This site poses a mixed chemical problem: a binder has to fit helices that carry both greasy and polar side chains, and also satisfy the backbone of a neighboring strand. The target is the DNA-binding protein HU from Bacteroidales, and the binder is a nanobody (VHH). Every effect reported here rests on a computed assessment of a predicted interface, so neither structures nor outcomes are measured.

Target sequence: MNNKEFISELSRRFVYTNKDTTQLVSSVISIMTQQLQDGNTVAIQGFGTFEVRKKLERISINPATQQRMLIPPKLVLTYKPSAILKEKFK

Starting nanobody: QVQLVESGGGLVQAGGSLRLSCAASGFTSRDPIIAWFRRAPGKEREFVAAIILVFGIMFYTDSVKGRFTISRDHAKNTVSLQMNSLRPEDTAVYYCAAQDRGSGDREEFDYWGQGTRVTVSA

Structure prediction before any mutation:
Amino acid sequence: MNNKEFISELSRRFVYTNKDTTQLVSSVISIMTQQLQDGNTVAIQGFGTFEVRKKLERISINPATQQRMLIPPKLVLTYKPSAILKEKFK
Amino acid sequence: QVQLVESGGGLVQAGGSLRLSCAASGFTSRDPIIAWFRRAPGKEREFVAAIILVFGIMFYTDSVKGRFTISRDHAKNTVSLQMNSLRPEDTAVYYCAAQDRGSGDREEFDYWGQGTRVTVSA
């Protein structure tokens, strides 16, 4: 299912125009993106949870030189499926 | 007109639970967002949790993740905040807030309740 088909299906189910549905979906994506950038958790009932974890700085060893290197901290986006969704794949 | 009325605040011991409710009415759009904010003594108001009503998509600040659950009651037009494993740091006035248009272009909530006080004793 591509984006056009997805928008059309939502529009039919909610009795919205395709234009209104497109705007709503875009707004949801923007809100989810901003919340995740802020370090907040996004939960969708029956689907799962998105969160951002901070990987702390650490020291690694360069395998070529055996010298220690500082690996800077970074943000990692993760998704954890809900139990309900996992059950549907058994 | 959008109206928001909070209830359920009170005094509870650390480790206890409390359920806040927000009665919400008067929305004109199909995609309102309801949120909980809190203000602790001497601190700025901070975001706690939100729900996009039409899709049931929920957002939580990191400090309450796993402890607080936002939900809606379709029959009563209420949004609840279930607060478990409460800590003294959760002591605040809790506000229900709403954005009637749910626009990605607006980060501000236009409508606010008067607040309900939550006190968590050690």

Numbering runs sequentially along each chain, with no antibody scheme. Each variant is made from the running best, initially the starting nanobody, and compared with it.

## Variant 1: F55T

Under F55T, predicted binding to the target is worse. In CDR2, F55 rests against target residues F14, L24 and V28, whereas the threonine variant has no reliable pose. A small, partly polar side chain probably cannot cover that hydrophobic patch, and F55 stays.

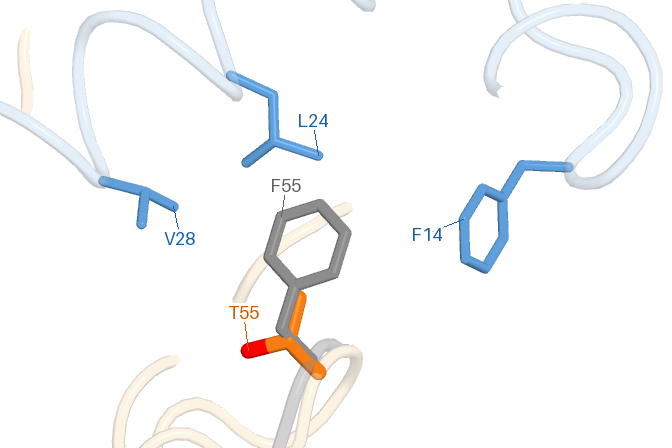
F55T laid onto the earlier pose, with the old side chain gray, the new one orange and target residues F14, L24 and V28 blue. Each close-up shows one of several predicted models, with close polar atoms joined by dashes; some don't hold up in repeat predictions, and the text doesn't count them.

## Variant 2: F59Y

Variant F59Y behaves as a compromised binder in the prediction. F59, also in CDR2, sits among the target's I31, M32, Q35 and V42, where helix meets strand. With tyrosine, the nanobody cannot be placed confidently. The added hydroxyl may lack room or a hydrogen-bond partner, and the mutation is dropped.

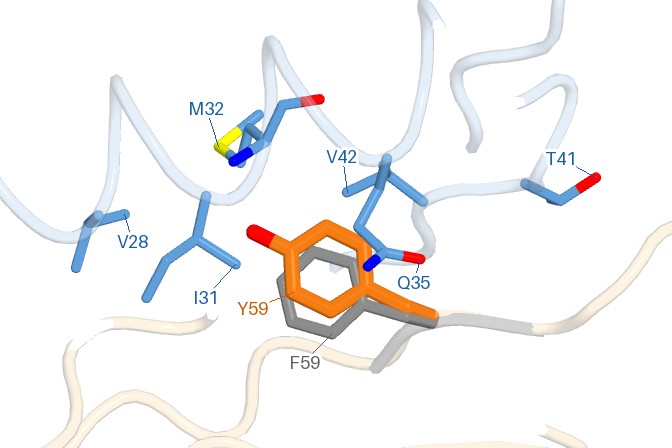
F59Y laid onto the earlier pose, among target residues V28, I31, M32, Q35, T41 and V42.

## Variant 3: I52V

Upon I52V, the complex is predicted to form less readily. CDR2 residue I52 only grazes the target's V28 and I31, yet removing one methyl group leaves the pose uncertain. Such light contacts hardly explain the result, though isoleucine may help brace its own loop. I52 is retained.

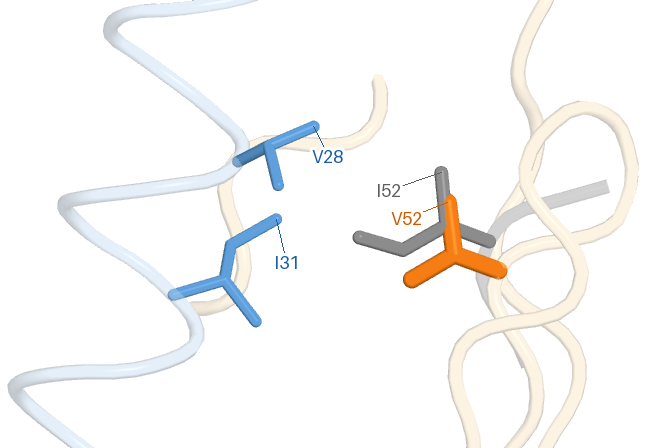
I52V beside target residues V28 and I31.

## Variant 4: F59K

F59K appears detrimental to predicted binding. The ring that lies against the target's I31, M32, Q35 and V42 becomes a flexible, charged chain, and no convincing pose emerges. Together with F59Y, this suggests that the pocket dislikes polar groups, which are costly to pull out of water. F59 stays.

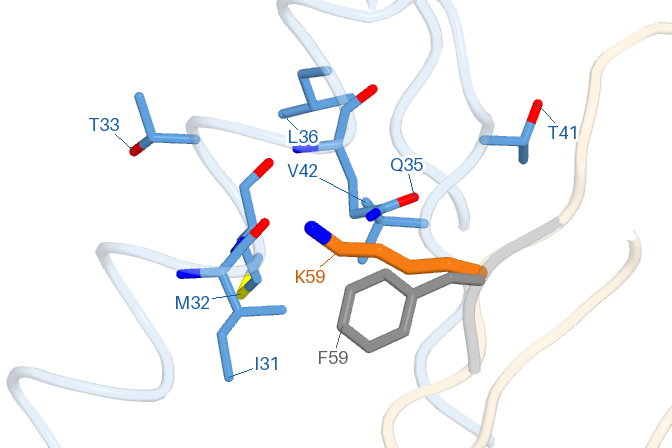
F59K laid onto the earlier pose, with target residues including I31, M32, Q35 and V42.

## Variant 5: F55Y

Predicted binding after F55Y is weaker. Tyrosine keeps the ring that meets the target's F14, L24 and V28, but the model no longer settles on an arrangement. Aromatic character alone seems insufficient, perhaps because the hydroxyl suits this nonpolar patch poorly. The mutation is set aside.

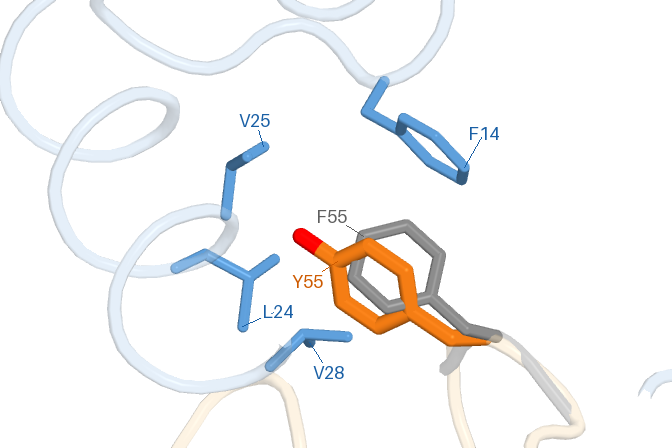
F55Y laid onto the earlier pose, near target residues F14, L24, V25 and V28.

## Variant 6: R30G

Under R30G, modelled binding is worse. R30 in CDR1 leans on the target's Y16 and forms a salt bridge with its D20, while the glycine variant has no trustworthy placement. Glycine removes the side chain behind both interactions and may also loosen the loop. The starting nanobody remains the running best.

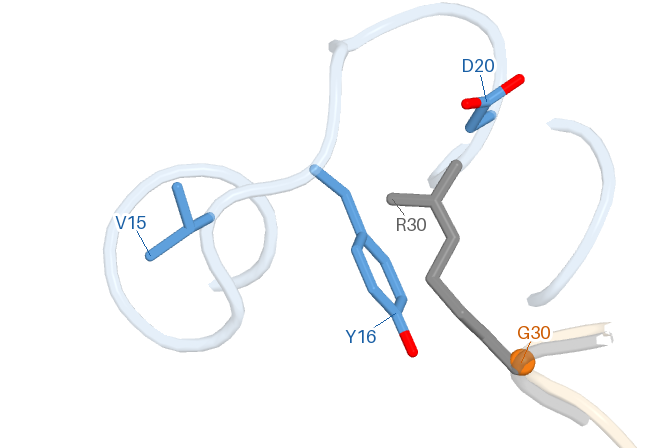
R30G laid onto the earlier pose, near target residues V15, Y16 and D20.

## Variant 7: D31F

Variant D31F behaves as an improved binder in the prediction. This CDR1 position touches the target's L24 both before and after, but a phenyl ring is plausibly a better neighbor for leucine than a carboxylate is. Elsewhere, binder G56 gains a backbone-to-backbone hydrogen bond with target Q45. D31F is carried forward.

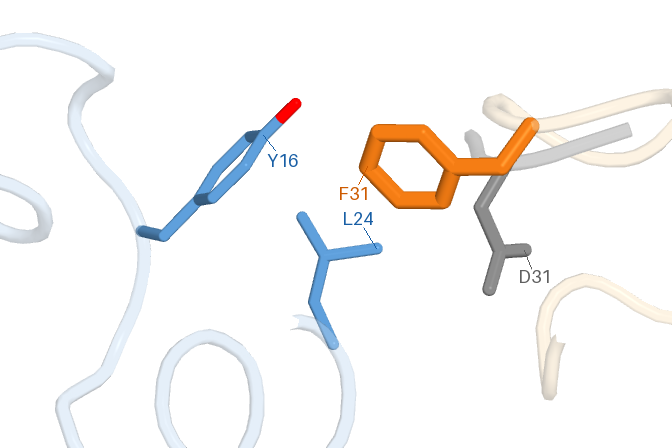
D31F beside target residues Y16 and L24.

## Variant 8: F55W

Upon F55W, the complex is expected to form less readily. In the running best, F55 contacts the target's L24 and V28. Tryptophan reaches F14, Y16 and L24 and hydrogen-bonds to Y16, but the pose shifts. Binder residues F31, F47 and I52 pick up contacts with target D20, Q35 and V28, respectively.

Meanwhile, the backbone hydrogen bonds from binder G56 to target Q45 and from binder M58 to target A43 disappear, as does the contact of binder I57 with target I44. The larger ring seems to pry CDR2 off the strand, at a cost the new contacts do not repay. F55 is kept.

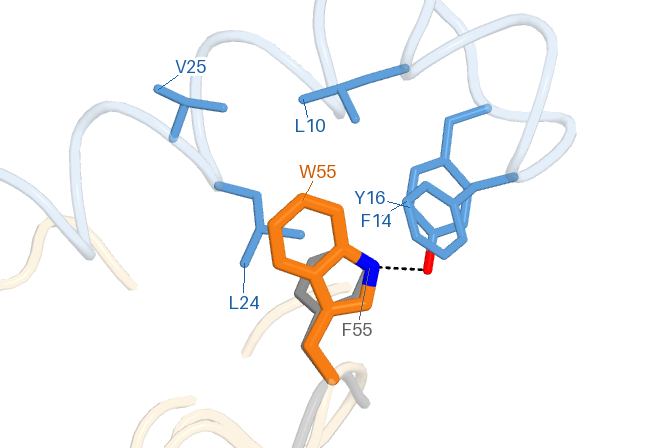
F55W with the old binder laid onto the new pose, near target residues L10, F14, Y16, L24 and V25.

## Variant 9: F55Y

F55Y, now on the D31F background, appears strongly detrimental to predicted binding. Phenylalanine's contacts with target L24 and V28 give way to a complex with no dependable pose. Threonine, tyrosine and tryptophan all fall short, which suggests that both size and a nonpolar ring edge matter here. The running best is unchanged.

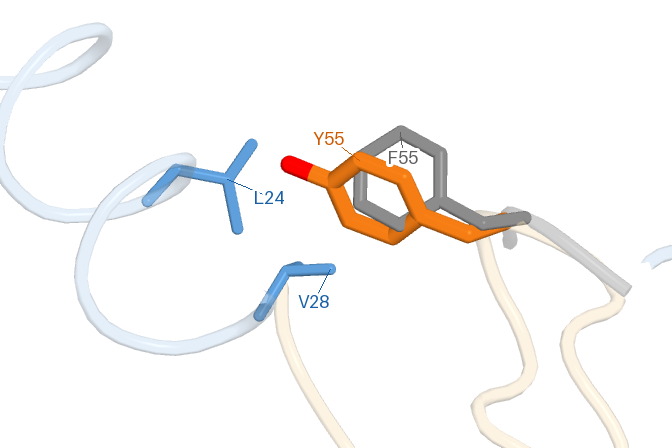
F55Y laid onto the earlier pose, beside target residues L24 and V28.

## Variant 10: M58S

Computed binding after M58S is weaker. Serine preserves this CDR2 position's backbone hydrogen bond with target A43, but loses methionine's packing against A43 and Q45. A salt bridge between binder R106 and target D38 also goes, although binder F31 gains contacts with target V28 and I31. The longer side chain probably adds something that backbone pairing alone cannot, and M58 stays.

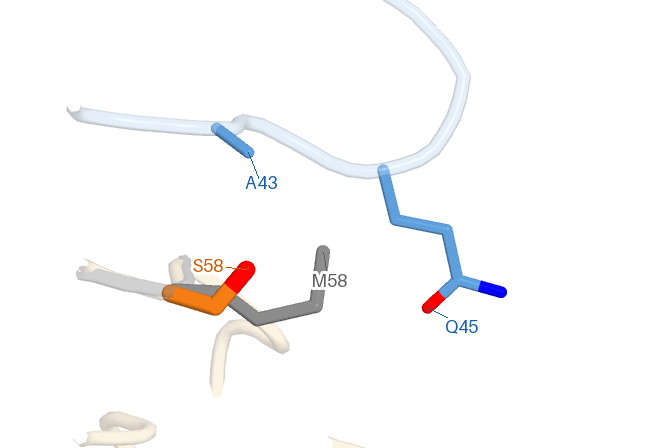
M58S beside target residues A43 and Q45.

## Variant 11: G102V

Under G102V, predicted binding is better. Glycine at this CDR3 position makes no lasting contact, whereas valine settles against L24, S27 and V28 on the target helix. It likely fills an empty space with nonpolar surface and may stiffen the loop. Binder R30 also gains a hydrogen bond to the backbone of target F14, and binder I57 reaches target M32. The running best becomes D31F+G102V.

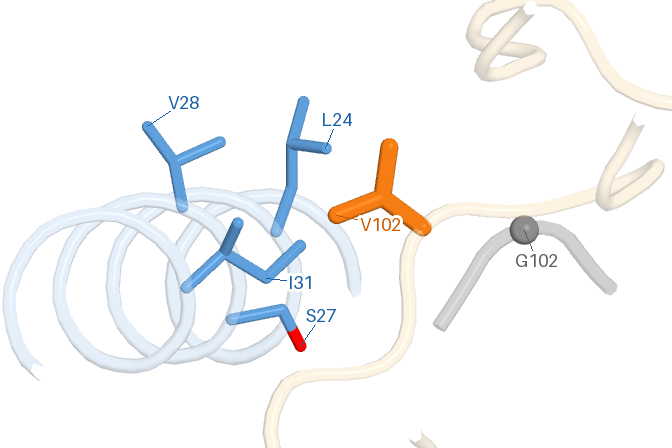
G102V beside target residues L24, S27, V28 and I31.

## Variant 12: V54L

Variant V54L is modelled as equivalent to the running best. Neither side chain at this CDR2 position engages the target consistently, so the extra carbon presumably has nothing to cover. Binder R30 shifts its packing from target Y16 to F14. The mutation is not kept.

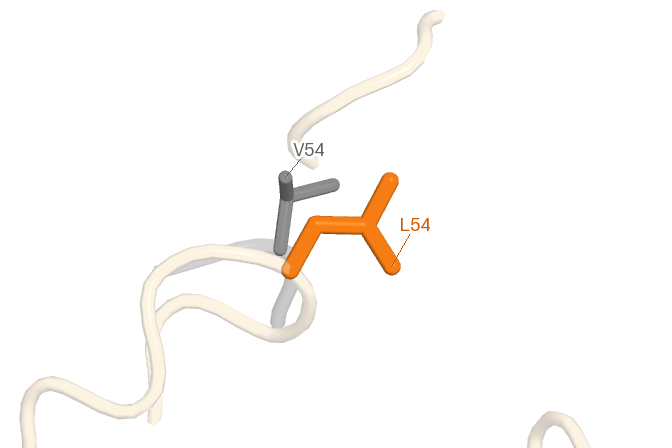
V54L, with no target residue close enough to be drawn.

## Variant 13: E107L

Upon E107L, the complex is predicted to form more readily. The CDR3 glutamate has no stable partner on the target, but leucine lies against the target's I31 and Q35, which binder F59 also touches. This probably extends the hydrophobic seal around that ring. Binder R30 loses its packing on target Y16. The running best is now D31F+G102V+E107L.

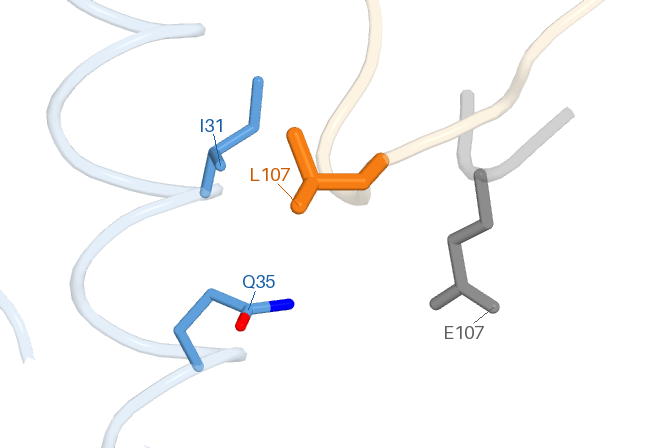
E107L with the old binder laid onto the new pose, beside target residues I31 and Q35.

## Variant 14: V54L

V54L appears inconsequential for predicted binding on this background too. Position 54 still has no persistent target contact with either side chain. Binder R106 gains a contact with target Q34 without evident benefit, and V54 stays.

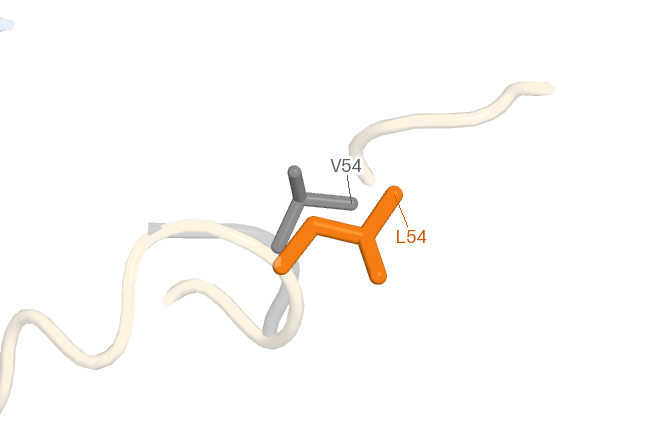
V54L, with no target residue near enough to show.

## Variant 15: S103R

Modelled binding after S103R is about the same. Serine and arginine alike only brush the target's S27 and I31 from CDR3, and binder R106 again picks up target Q34. The new charge finds no salt-bridge partner, which may be why it adds little. S103 is retained.

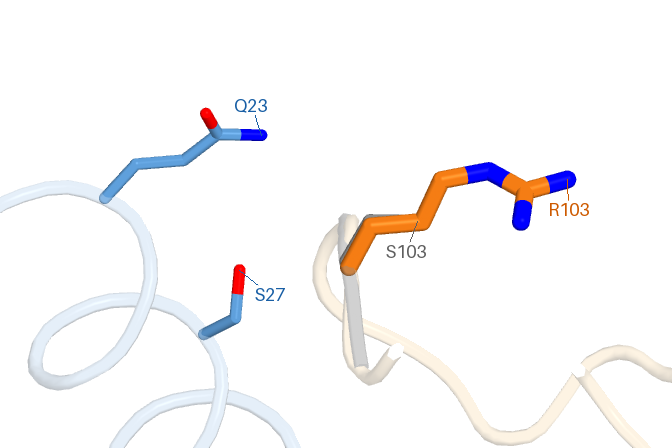
S103R near target residues Q23 and S27.

## Variant 16: F31T

Under F31T, predicted binding is essentially unaffected. Binder F31 by now touches the target's F14, Y16 and L24. Threonine keeps only L24, while binder V54 gains a contact with target F14 that may compensate. The benefit of D31F may therefore owe more to removing aspartate than to adding a ring, though the backgrounds differ. F31 stays.

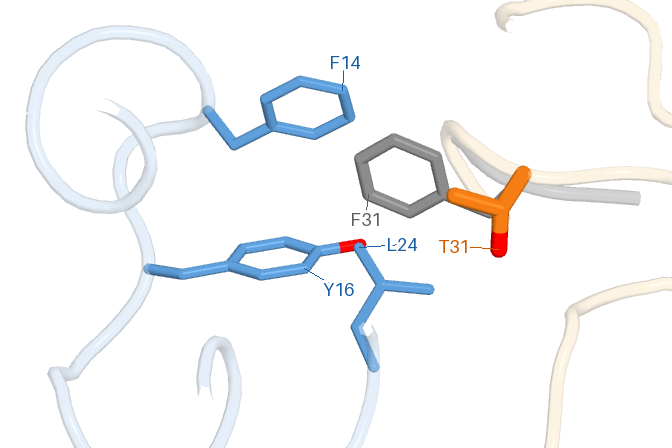
F31T beside target residues F14, Y16 and L24.

## Variant 17: F31H

Variant F31H behaves much like the running best in the prediction. Histidine gives up target F14, keeps Y16 and L24, and adds a hydrogen bond to Y16. Binder V54 and R106 gain contacts with target F14 and Q34, respectively. The position seems to accept quite different uncharged side chains, and the mutation is not carried forward.

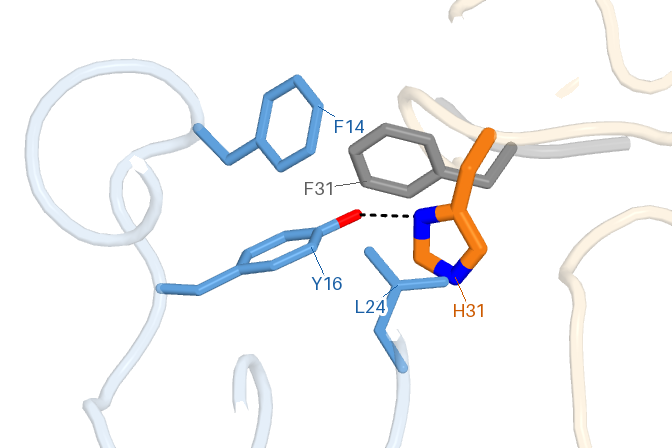
F31H beside target residues F14, Y16 and L24.

## The overall best and what the target wants

The best design is D31F+G102V+E107L. It is predicted to bind far better than the start, with moderate confidence in the modelled interface.

Final nanobody: QVQLVESGGGLVQAGGSLRLSCAASGFTSRFPIIAWFRRAPGKEREFVAAIILVFGIMFYTDSVKGRFTISRDHAKNTVSLQMNSLRPEDTAVYYCAAQDRVSGDRLEFDYWGQGTRVTVSA

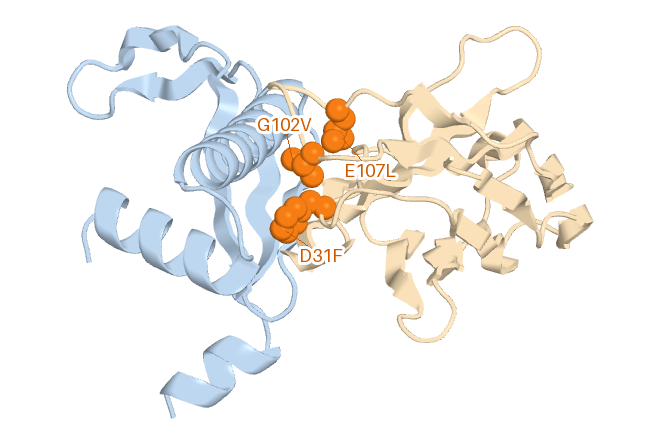
The whole final complex, with the target pale blue, the binder pale orange and the side chains changed by D31F+G102V+E107L as orange spheres.

The predictions favor a binder anchored by phenylalanines in CDR2: F55 on the target's F14, L24 and V28, and F59 among its I31, M32, Q35 and V42. Alongside them, binder G56, M58 and Y60 pair backbone to backbone with target Q45, A43 and T41. Binder I57 adds packing on target M32 and I44, and binder K65 forms a salt bridge with target E51. Methionine is preferred to serine at binder position 58, isoleucine to valine at 52, and arginine to glycine at 30.

Around that core, the predictions favor aliphatic side chains where CDR3 can reach the target helix, namely valine at 102 and leucine at 107. Binder position 31 does about equally well with phenylalanine, threonine or histidine, and the mutations tried at 54 and 103 make little difference. They disfavor aspartate at 31, hydroxyl groups at 55 or 59, lysine at 59, and extra bulk at 55 that gains local contacts at the expense of strand pairing.